Student: The target is a translation initiation factor from a Saprospiraceae bacterium, and its site mixes arginines and lysines with hydrophobic side chains and exposed backbone. How does a binder accommodate positive charge and greasy surface so close together? Our starting point is a helical minibinder of 84 residues.

Target: MNKKNKPLNDLSQLNLAYSTNPNQSFDQEDDEVEISPKNKQKIRVRLDTRLRAGKAVTRIDGLEESDKVLEEMCKKFKQKCGVGGSVKEGEIMIQGDHVQKIIAELISLGYKDTKRSGG

Starting binder: SEEELLLAALERATVRAFERIVDEILEEIDDYEEAAELIAKQAAGALDALEEISGDKDFSFEVEDKLVEIAEEKLEAFEKRLNQ

Computed backbone of the complex, before any changes:
């Protein structure tokens, strides 16, 4: 196989092509519809222990995504953390203290303005 | 389905029992922080019991969150009465 003539034959080149292609080029070429890009969303992740006798819930707020996308994200977070979770009023709730893991995951997904808030 | 009906019945029973326990706590205890701590223990205990009975982490978590919302409402009303 000729790696030089097939930019998608190399796993690193395929990964780079995927990283540069899916987020911007296709949607912008067809339509000038303004969307809320991932890196512009102000995501805040907080720990909530109120009324839970020392147990915790990780709450993710500020996502500007459809309910369908929020449910998909919640499912991924539940799987990675091995816990229960739910989407409620645009907020993702994950059982337990997983603030740092969820911040890292959100940043890896392109939500660059993600940080811890509250206590 | 039969499982969905059983979970709905379990949720209703849990909510009813929790509301009764919260009302009893708020009748017996005049201190907001002490009452809130005891109520929180009841909600956490319900979560543990529901997960054990149902084997469903999402169901148990969703019911606990509903119990906490109920507790917040009742504690807010209780706090207003204490401040009169």

Tutor: We can follow it step by step. All structures and outcomes here are computed, and none is measured. Each change is made on the best design so far, the baseline, and carries forward only if it improves on it.

Student: Would you keep E64M, in the binder's third helix, or drop it?

Tutor: Keep it; predicted binding improves greatly, making this the baseline. Glu64 forms a salt bridge with target Arg52, whereas methionine lies against both Arg52 and Lys55. Binder Leu47 also gains contact with that lysine. Arginine and lysine have long hydrocarbon stems, and covering them with a flexible, nonpolar side chain may be worth more here than pairing a charge.

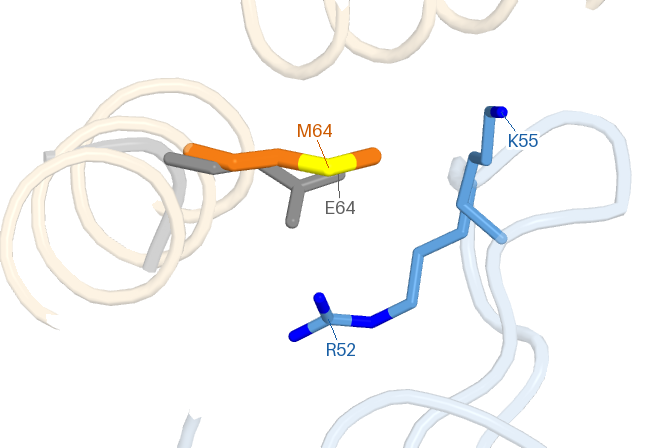
E64M beside target Arg52 and Lys55, with the old side chain in gray, the new one in orange and target residues in blue. Throughout, dashed lines are the polar contacts of just the one model drawn; only those that persist from model to model count as bonds in the text.

Student: After A40Q, in the second helix, how well is the binder expected to bind?

Tutor: Probably less well than before. Ala40 nestles against the target loop at Leu51, Arg52 and Ala53. Glutamine adds a hydrogen bond to the Ala53 backbone but gives up Arg52, and binder Val68 loses target Leu51. The new bond apparently fails to repay the disturbed packing.

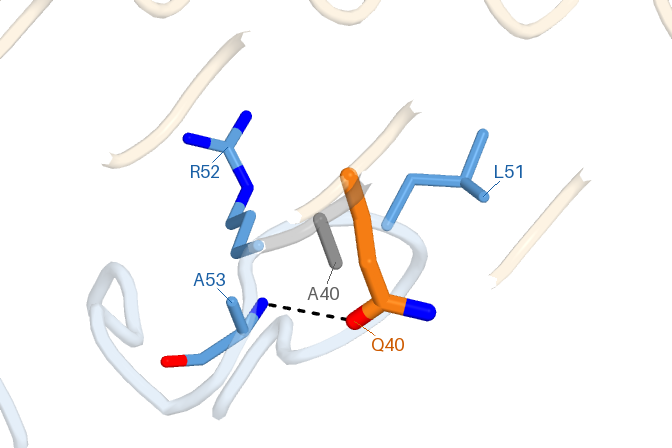
A40Q with target Leu51, Arg52 and Ala53.

Student: Is E72R better, worse or the same as the baseline?

Tutor: Worse, by prediction. Glu72, on the third helix, pairs with target Arg50 and touches Leu51. Arginine instead puts a positive charge near Arg50, the binder shifts, and its Glu69 loses a salt bridge to target Lys88. Repulsion is the likely cause.

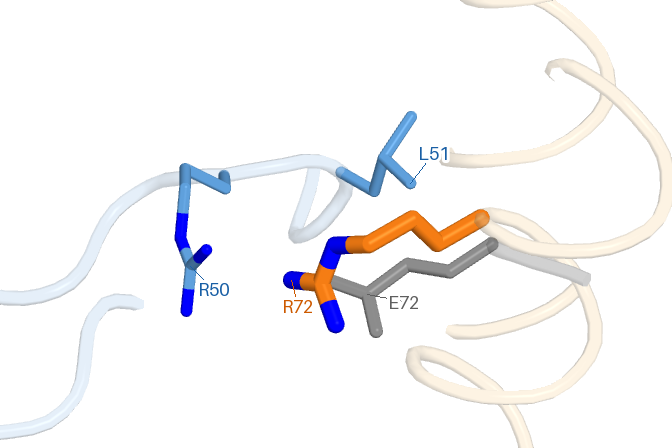
E72R with target Arg50 and Leu51.

Student: After A43F, does the modelled binder hold on more or less avidly?

Tutor: Far less avidly, it seems. Ala43, on the second helix, only grazes target Leu51, and with phenylalanine the binder has no reliable placement. The ring may lack room, but there are no new contacts to confirm that.

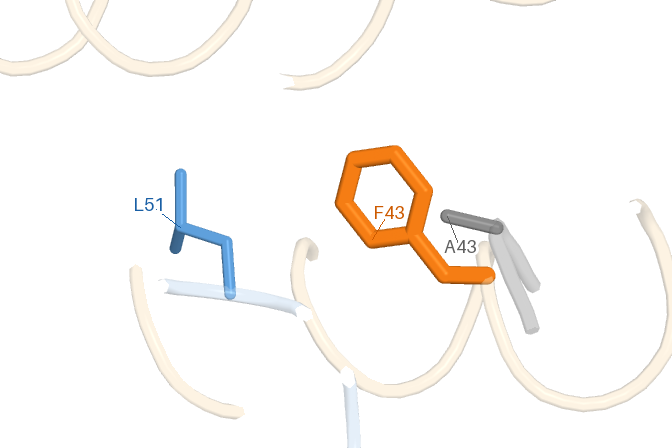
A43F with target Leu51.

Student: Is the interaction likely to be reinforced by A40M?

Tutor: No, it is predicted to be badly undermined. Alanine's fit against target Leu51, Arg52 and Ala53 gives way to an uncertain complex. Since polar glutamine and nonpolar methionine both lose here, size looks like the problem.

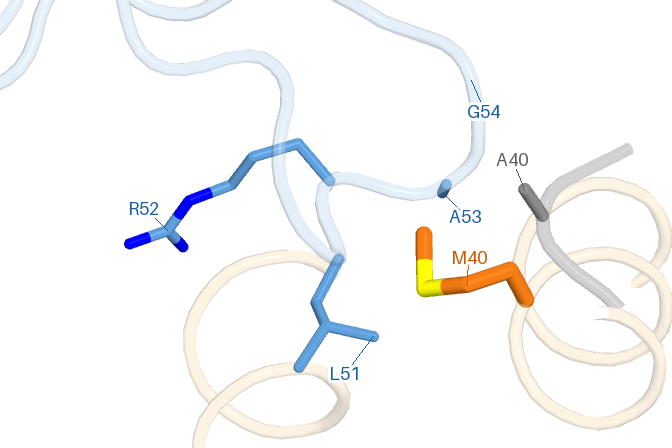
A40M with the target loop from Leu51 to Gly54.

Student: Would you keep D58Y or drop it?

Tutor: Drop it; predicted binding suffers severely. Asp58, on the third helix, rests against target Lys78, pairs with its charge and hydrogen bonds to the Gly85 backbone. Tyrosine leaves the docking unresolved, perhaps because a bulky neutral ring cannot do both jobs of a short carboxylate.

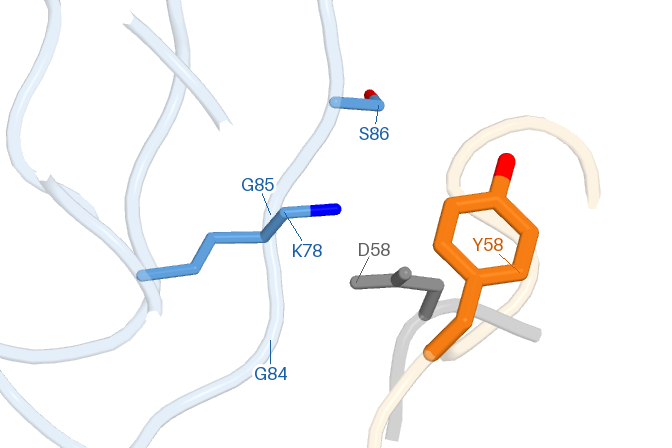
D58Y laid onto the earlier design's pose, with target Lys78, Gly84, Gly85 and Ser86.

Student: How well should the binder do after L47I?

Tutor: It is expected to bind less well. Leu47 reaches from the second helix to target Lys55, while isoleucine makes no lasting contact and the binder moves. The two are isomers, so this suggests that shape matters: branching next to the backbone changes the reach and suits a helix less.

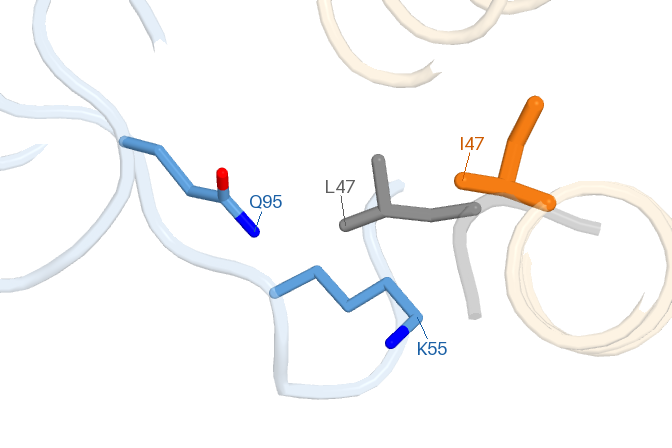
L47I with target Lys55 and Gln95.

Student: Is E62Y better, worse or the same?

Tutor: Worse, in the prediction. Glu62, on the third helix, leans on Ser86 in a target strand, but tyrosine finds no consistent partner. Binder Phe61 picks up target Ile94, which apparently does not compensate.

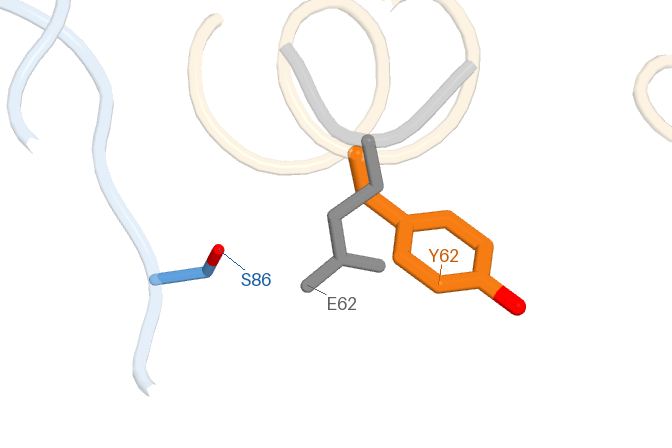
E62Y with target Ser86.

Student: With F61H, is predicted binding more or less avid?

Tutor: Much less avid, it seems. Phe61 spreads from the third helix across target Val57, Gly84, Gly85, Ser86, Met93 and Gln95. Histidine yields no trustworthy arrangement. Glycines leave backbone open for a flat hydrophobic ring to cover, and a smaller, more polar ring probably covers it poorly.

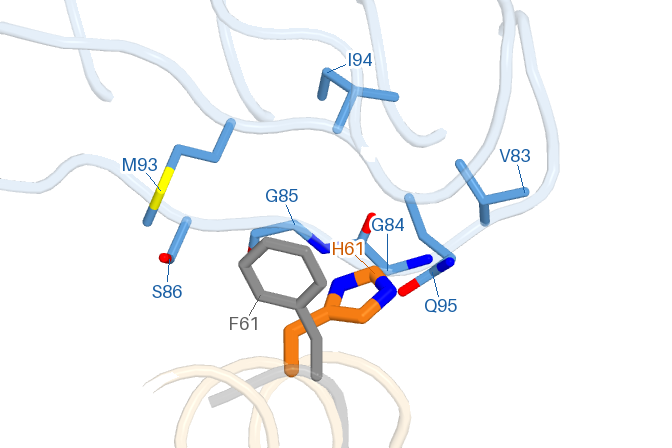
F61H laid onto the earlier design's pose, with target Val83 to Ser86 and Met93 to Gln95.

Student: Is V68I likely to reinforce the interaction?

Tutor: No, the prediction has it weakened. Val68, on the third helix, touches target Leu51 and Arg52. Isoleucine retains only Leu51, and binder Ala40 loses target Ala53. Even one extra carbon may spoil the fit around this loop.

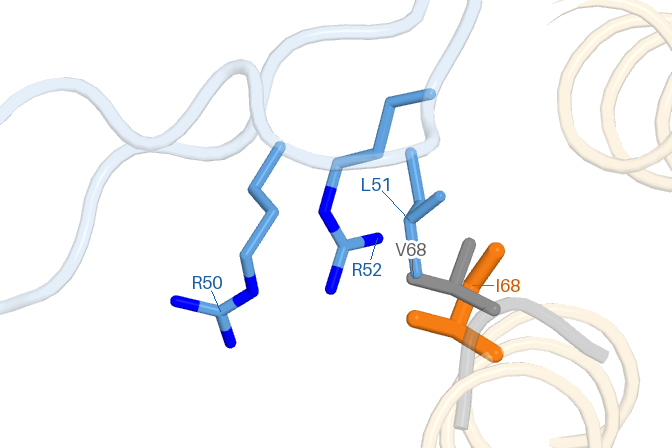
V68I with target Arg50, Leu51 and Arg52.

Student: Do we keep E62L or drop it?

Tutor: Drop it; computed binding suffers. Leucine touches target Ser86 as glutamate does, but the binder repositions, and its Lys57 loses both a hydrogen bond to the target's Gly82 backbone and contact with Val83. The cost seems to arise away from the changed residue.

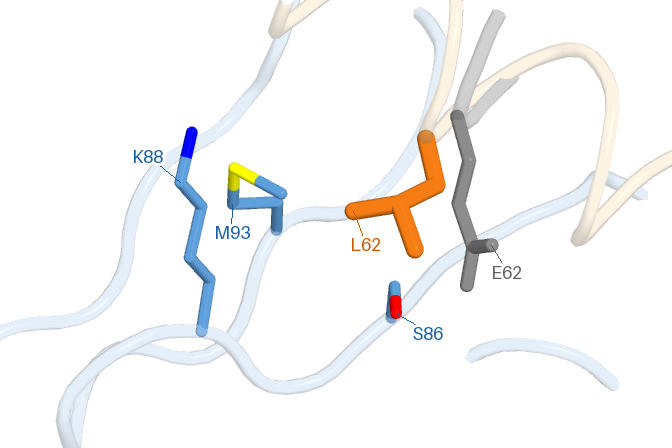
E62L with target Ser86, Lys88 and Met93.

Student: After D48N, how well is it predicted to bind?

Tutor: Probably about as well as before, so the baseline retains Asp48. This second-helix residue trades its salt bridge with target Lys55 for a hydrogen bond, and the pose shifts. A neutral polar partner may be enough for that lysine's tip.

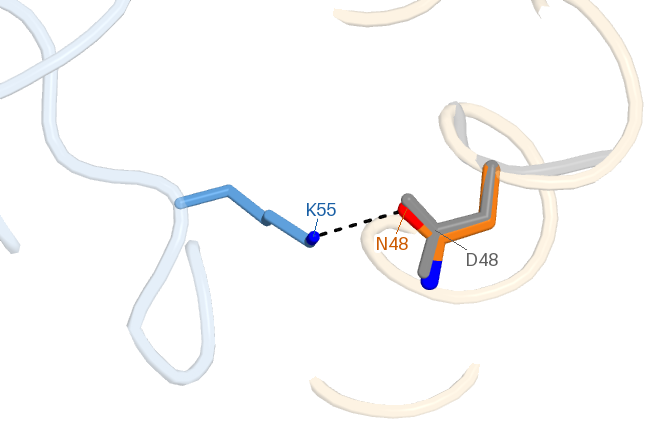
D48N with target Lys55, the old binder laid onto the new pose.

Student: How does D58L compare with the baseline?

Tutor: It is predicted to be far worse. Leucine can supply neither aspartate's salt bridge to target Lys78 nor its hydrogen bond to Gly85, and no dependable complex emerges. Taken with tyrosine, this points to the lost carboxylate more than to ring bulk alone.

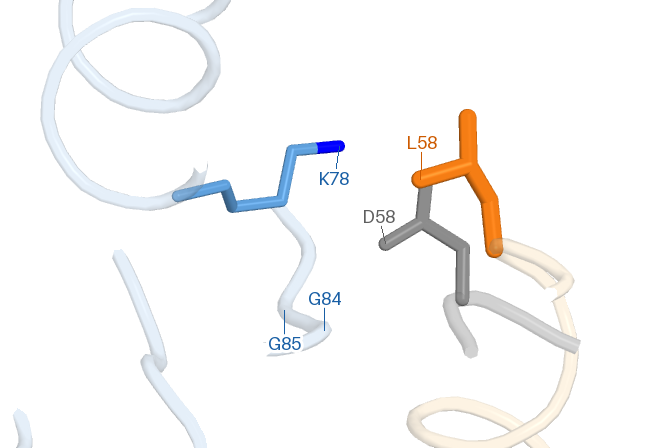
D58L laid onto the earlier design's pose, with target Lys78, Gly84 and Gly85.

Student: Does K41I make the modelled binding more or less avid?

Tutor: Far less avid, apparently. Lys41, on the second helix, merely brushes target Ala53, yet the isoleucine variant cannot be placed with confidence. The contacts do not explain so large a loss.

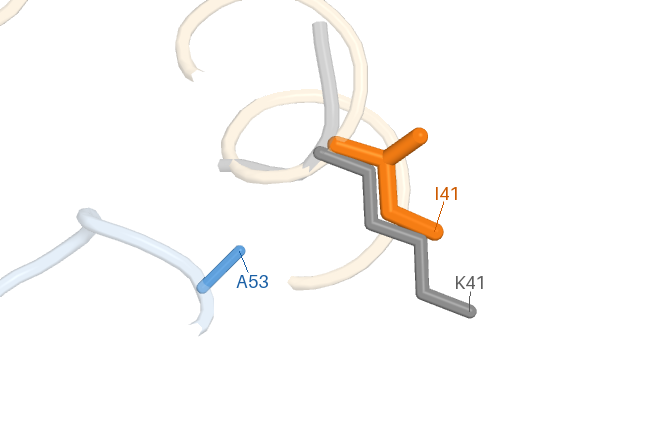
K41I laid onto the earlier design's pose, with target Ala53.

Student: Is the interaction likely to be reinforced by A44D?

Tutor: No, it is expected to weaken. Ala44, on the second helix, touches target Lys55. Aspartate contacts the loop from Arg52 through Lys55 and hydrogen bonds to the backbone of Ala53, Gly54 and Lys55. However, the binder shifts and its Met64 loses target Arg52. That loss, along with stripping water from a carboxylate, may outweigh the added bonds.

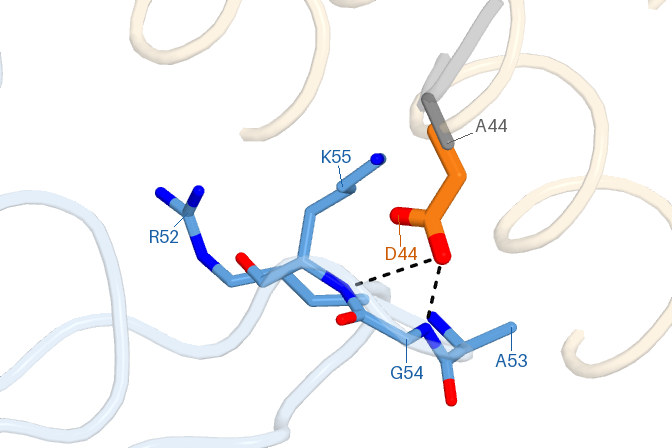
A44D with target Arg52, Ala53, Gly54 and Lys55.

Student: Would you keep or drop A44Q?

Tutor: Drop it; predicted binding falls sharply. Where alanine sits against target Lys55, glutamine gives no convincing bound structure. Both replacements are larger than alanine, which suggests little spare room beside this loop.

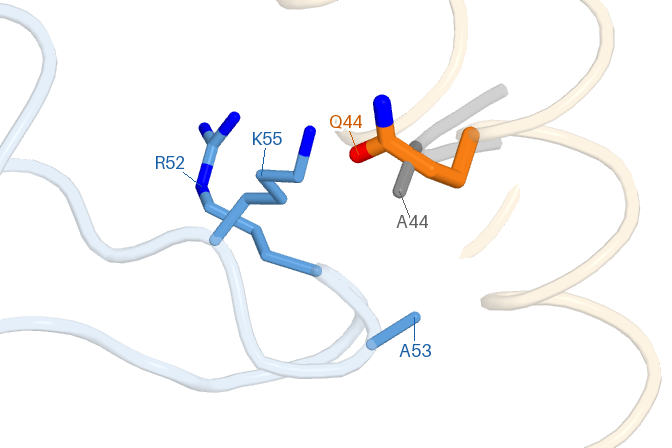
A44Q with target Arg52, Ala53 and Lys55.

Student: How well should it bind after L47T, according to the prediction?

Tutor: Probably less well than before. Threonine lacks leucine's steady contact with target Lys55, and the binder settles differently, its Phe61 gaining target Ile94. Like isoleucine, threonine branches next to the backbone, so leucine's shape again seems to count.

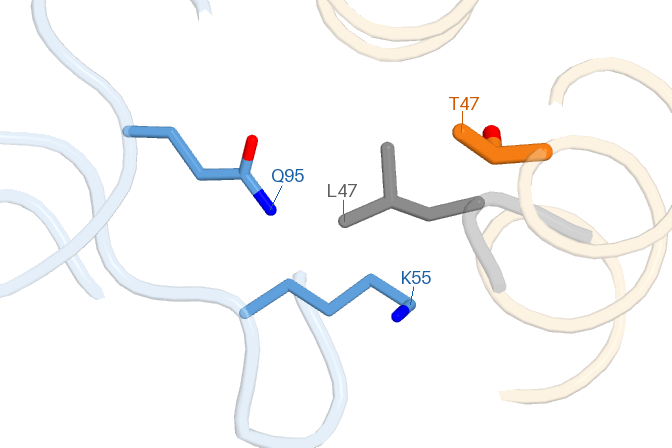
L47T with target Lys55 and Gln95.

Student: Is D65E better, worse or the same as the baseline?

Tutor: Better, by prediction, so this step becomes the baseline. Asp65, on the third helix, forms salt bridges with target Arg52, Arg59 and Lys88, while glutamate keeps only the one to Arg52. The contacts alone do not explain the gain. Glutamate generally suits helices better, and its extra length might allow a more relaxed pairing.

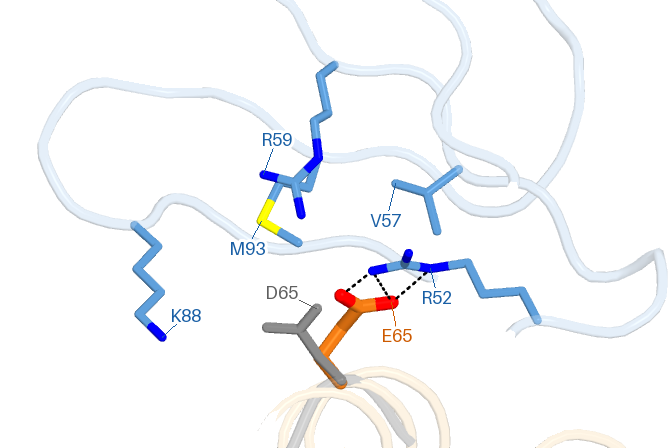
D65E with target Arg52, Val57, Arg59, Lys88 and Met93.

Student: Which design comes out best overall?

Tutor: E64M/D65E, with a confidently modelled interface and predicted binding far better than at the start.

Final binder: SEEELLLAALERATVRAFERIVDEILEEIDDYEEAAELIAKQAAGALDALEEISGDKDFSFEVMEKLVEIAEEKLEAFEKRLNQ

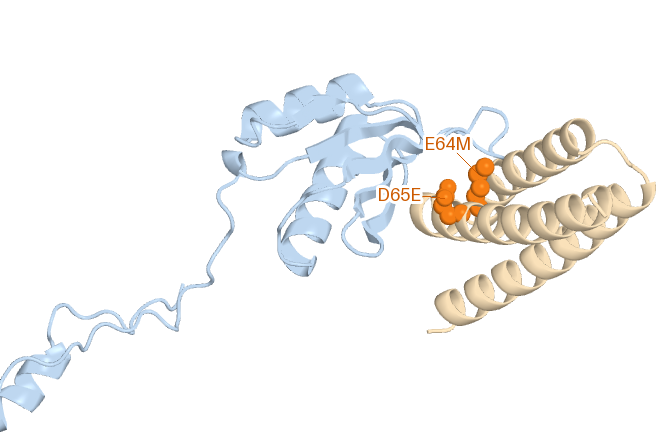
The final complex, with the target in pale blue, the binder in pale orange and the E64M/D65E side chains as orange spheres.

Student: So what does this target want from a binder?

Tutor: The predictions favor nonpolar packing flanked by well-placed acids. On the binder's third helix, they favor a hydrophobic ring at Phe61 over the target's Gly85 and Met93, and a carboxylate at Asp58 for target Lys78 and the nearby backbone. Binder Met64 lies along target Arg52 and Lys55, with binder Leu47 also covering the lysine.

Around that core, binder Glu65 and Glu69 pair with target Arg52 and Lys88, respectively, and binder Glu62 outperforms both replacements beside target Ser86. Binder Glu72 is preferred to arginine, although in the final complex it only touches target Leu51, while binder Tyr32 hydrogen bonds to target Arg50. Binder position 48 accepts either aspartate or asparagine.

The predictions also favor keeping the binder compact against the target loop, with alanine at 40, 43 and 44 and valine at 68. They disfavor extra bulk there, positive charge facing target Arg50, branching next to the backbone at binder position 47 and, for unclear reasons, isoleucine in place of binder Lys41. Added hydrogen bonds do not appear to pay when they disturb the packing around that loop.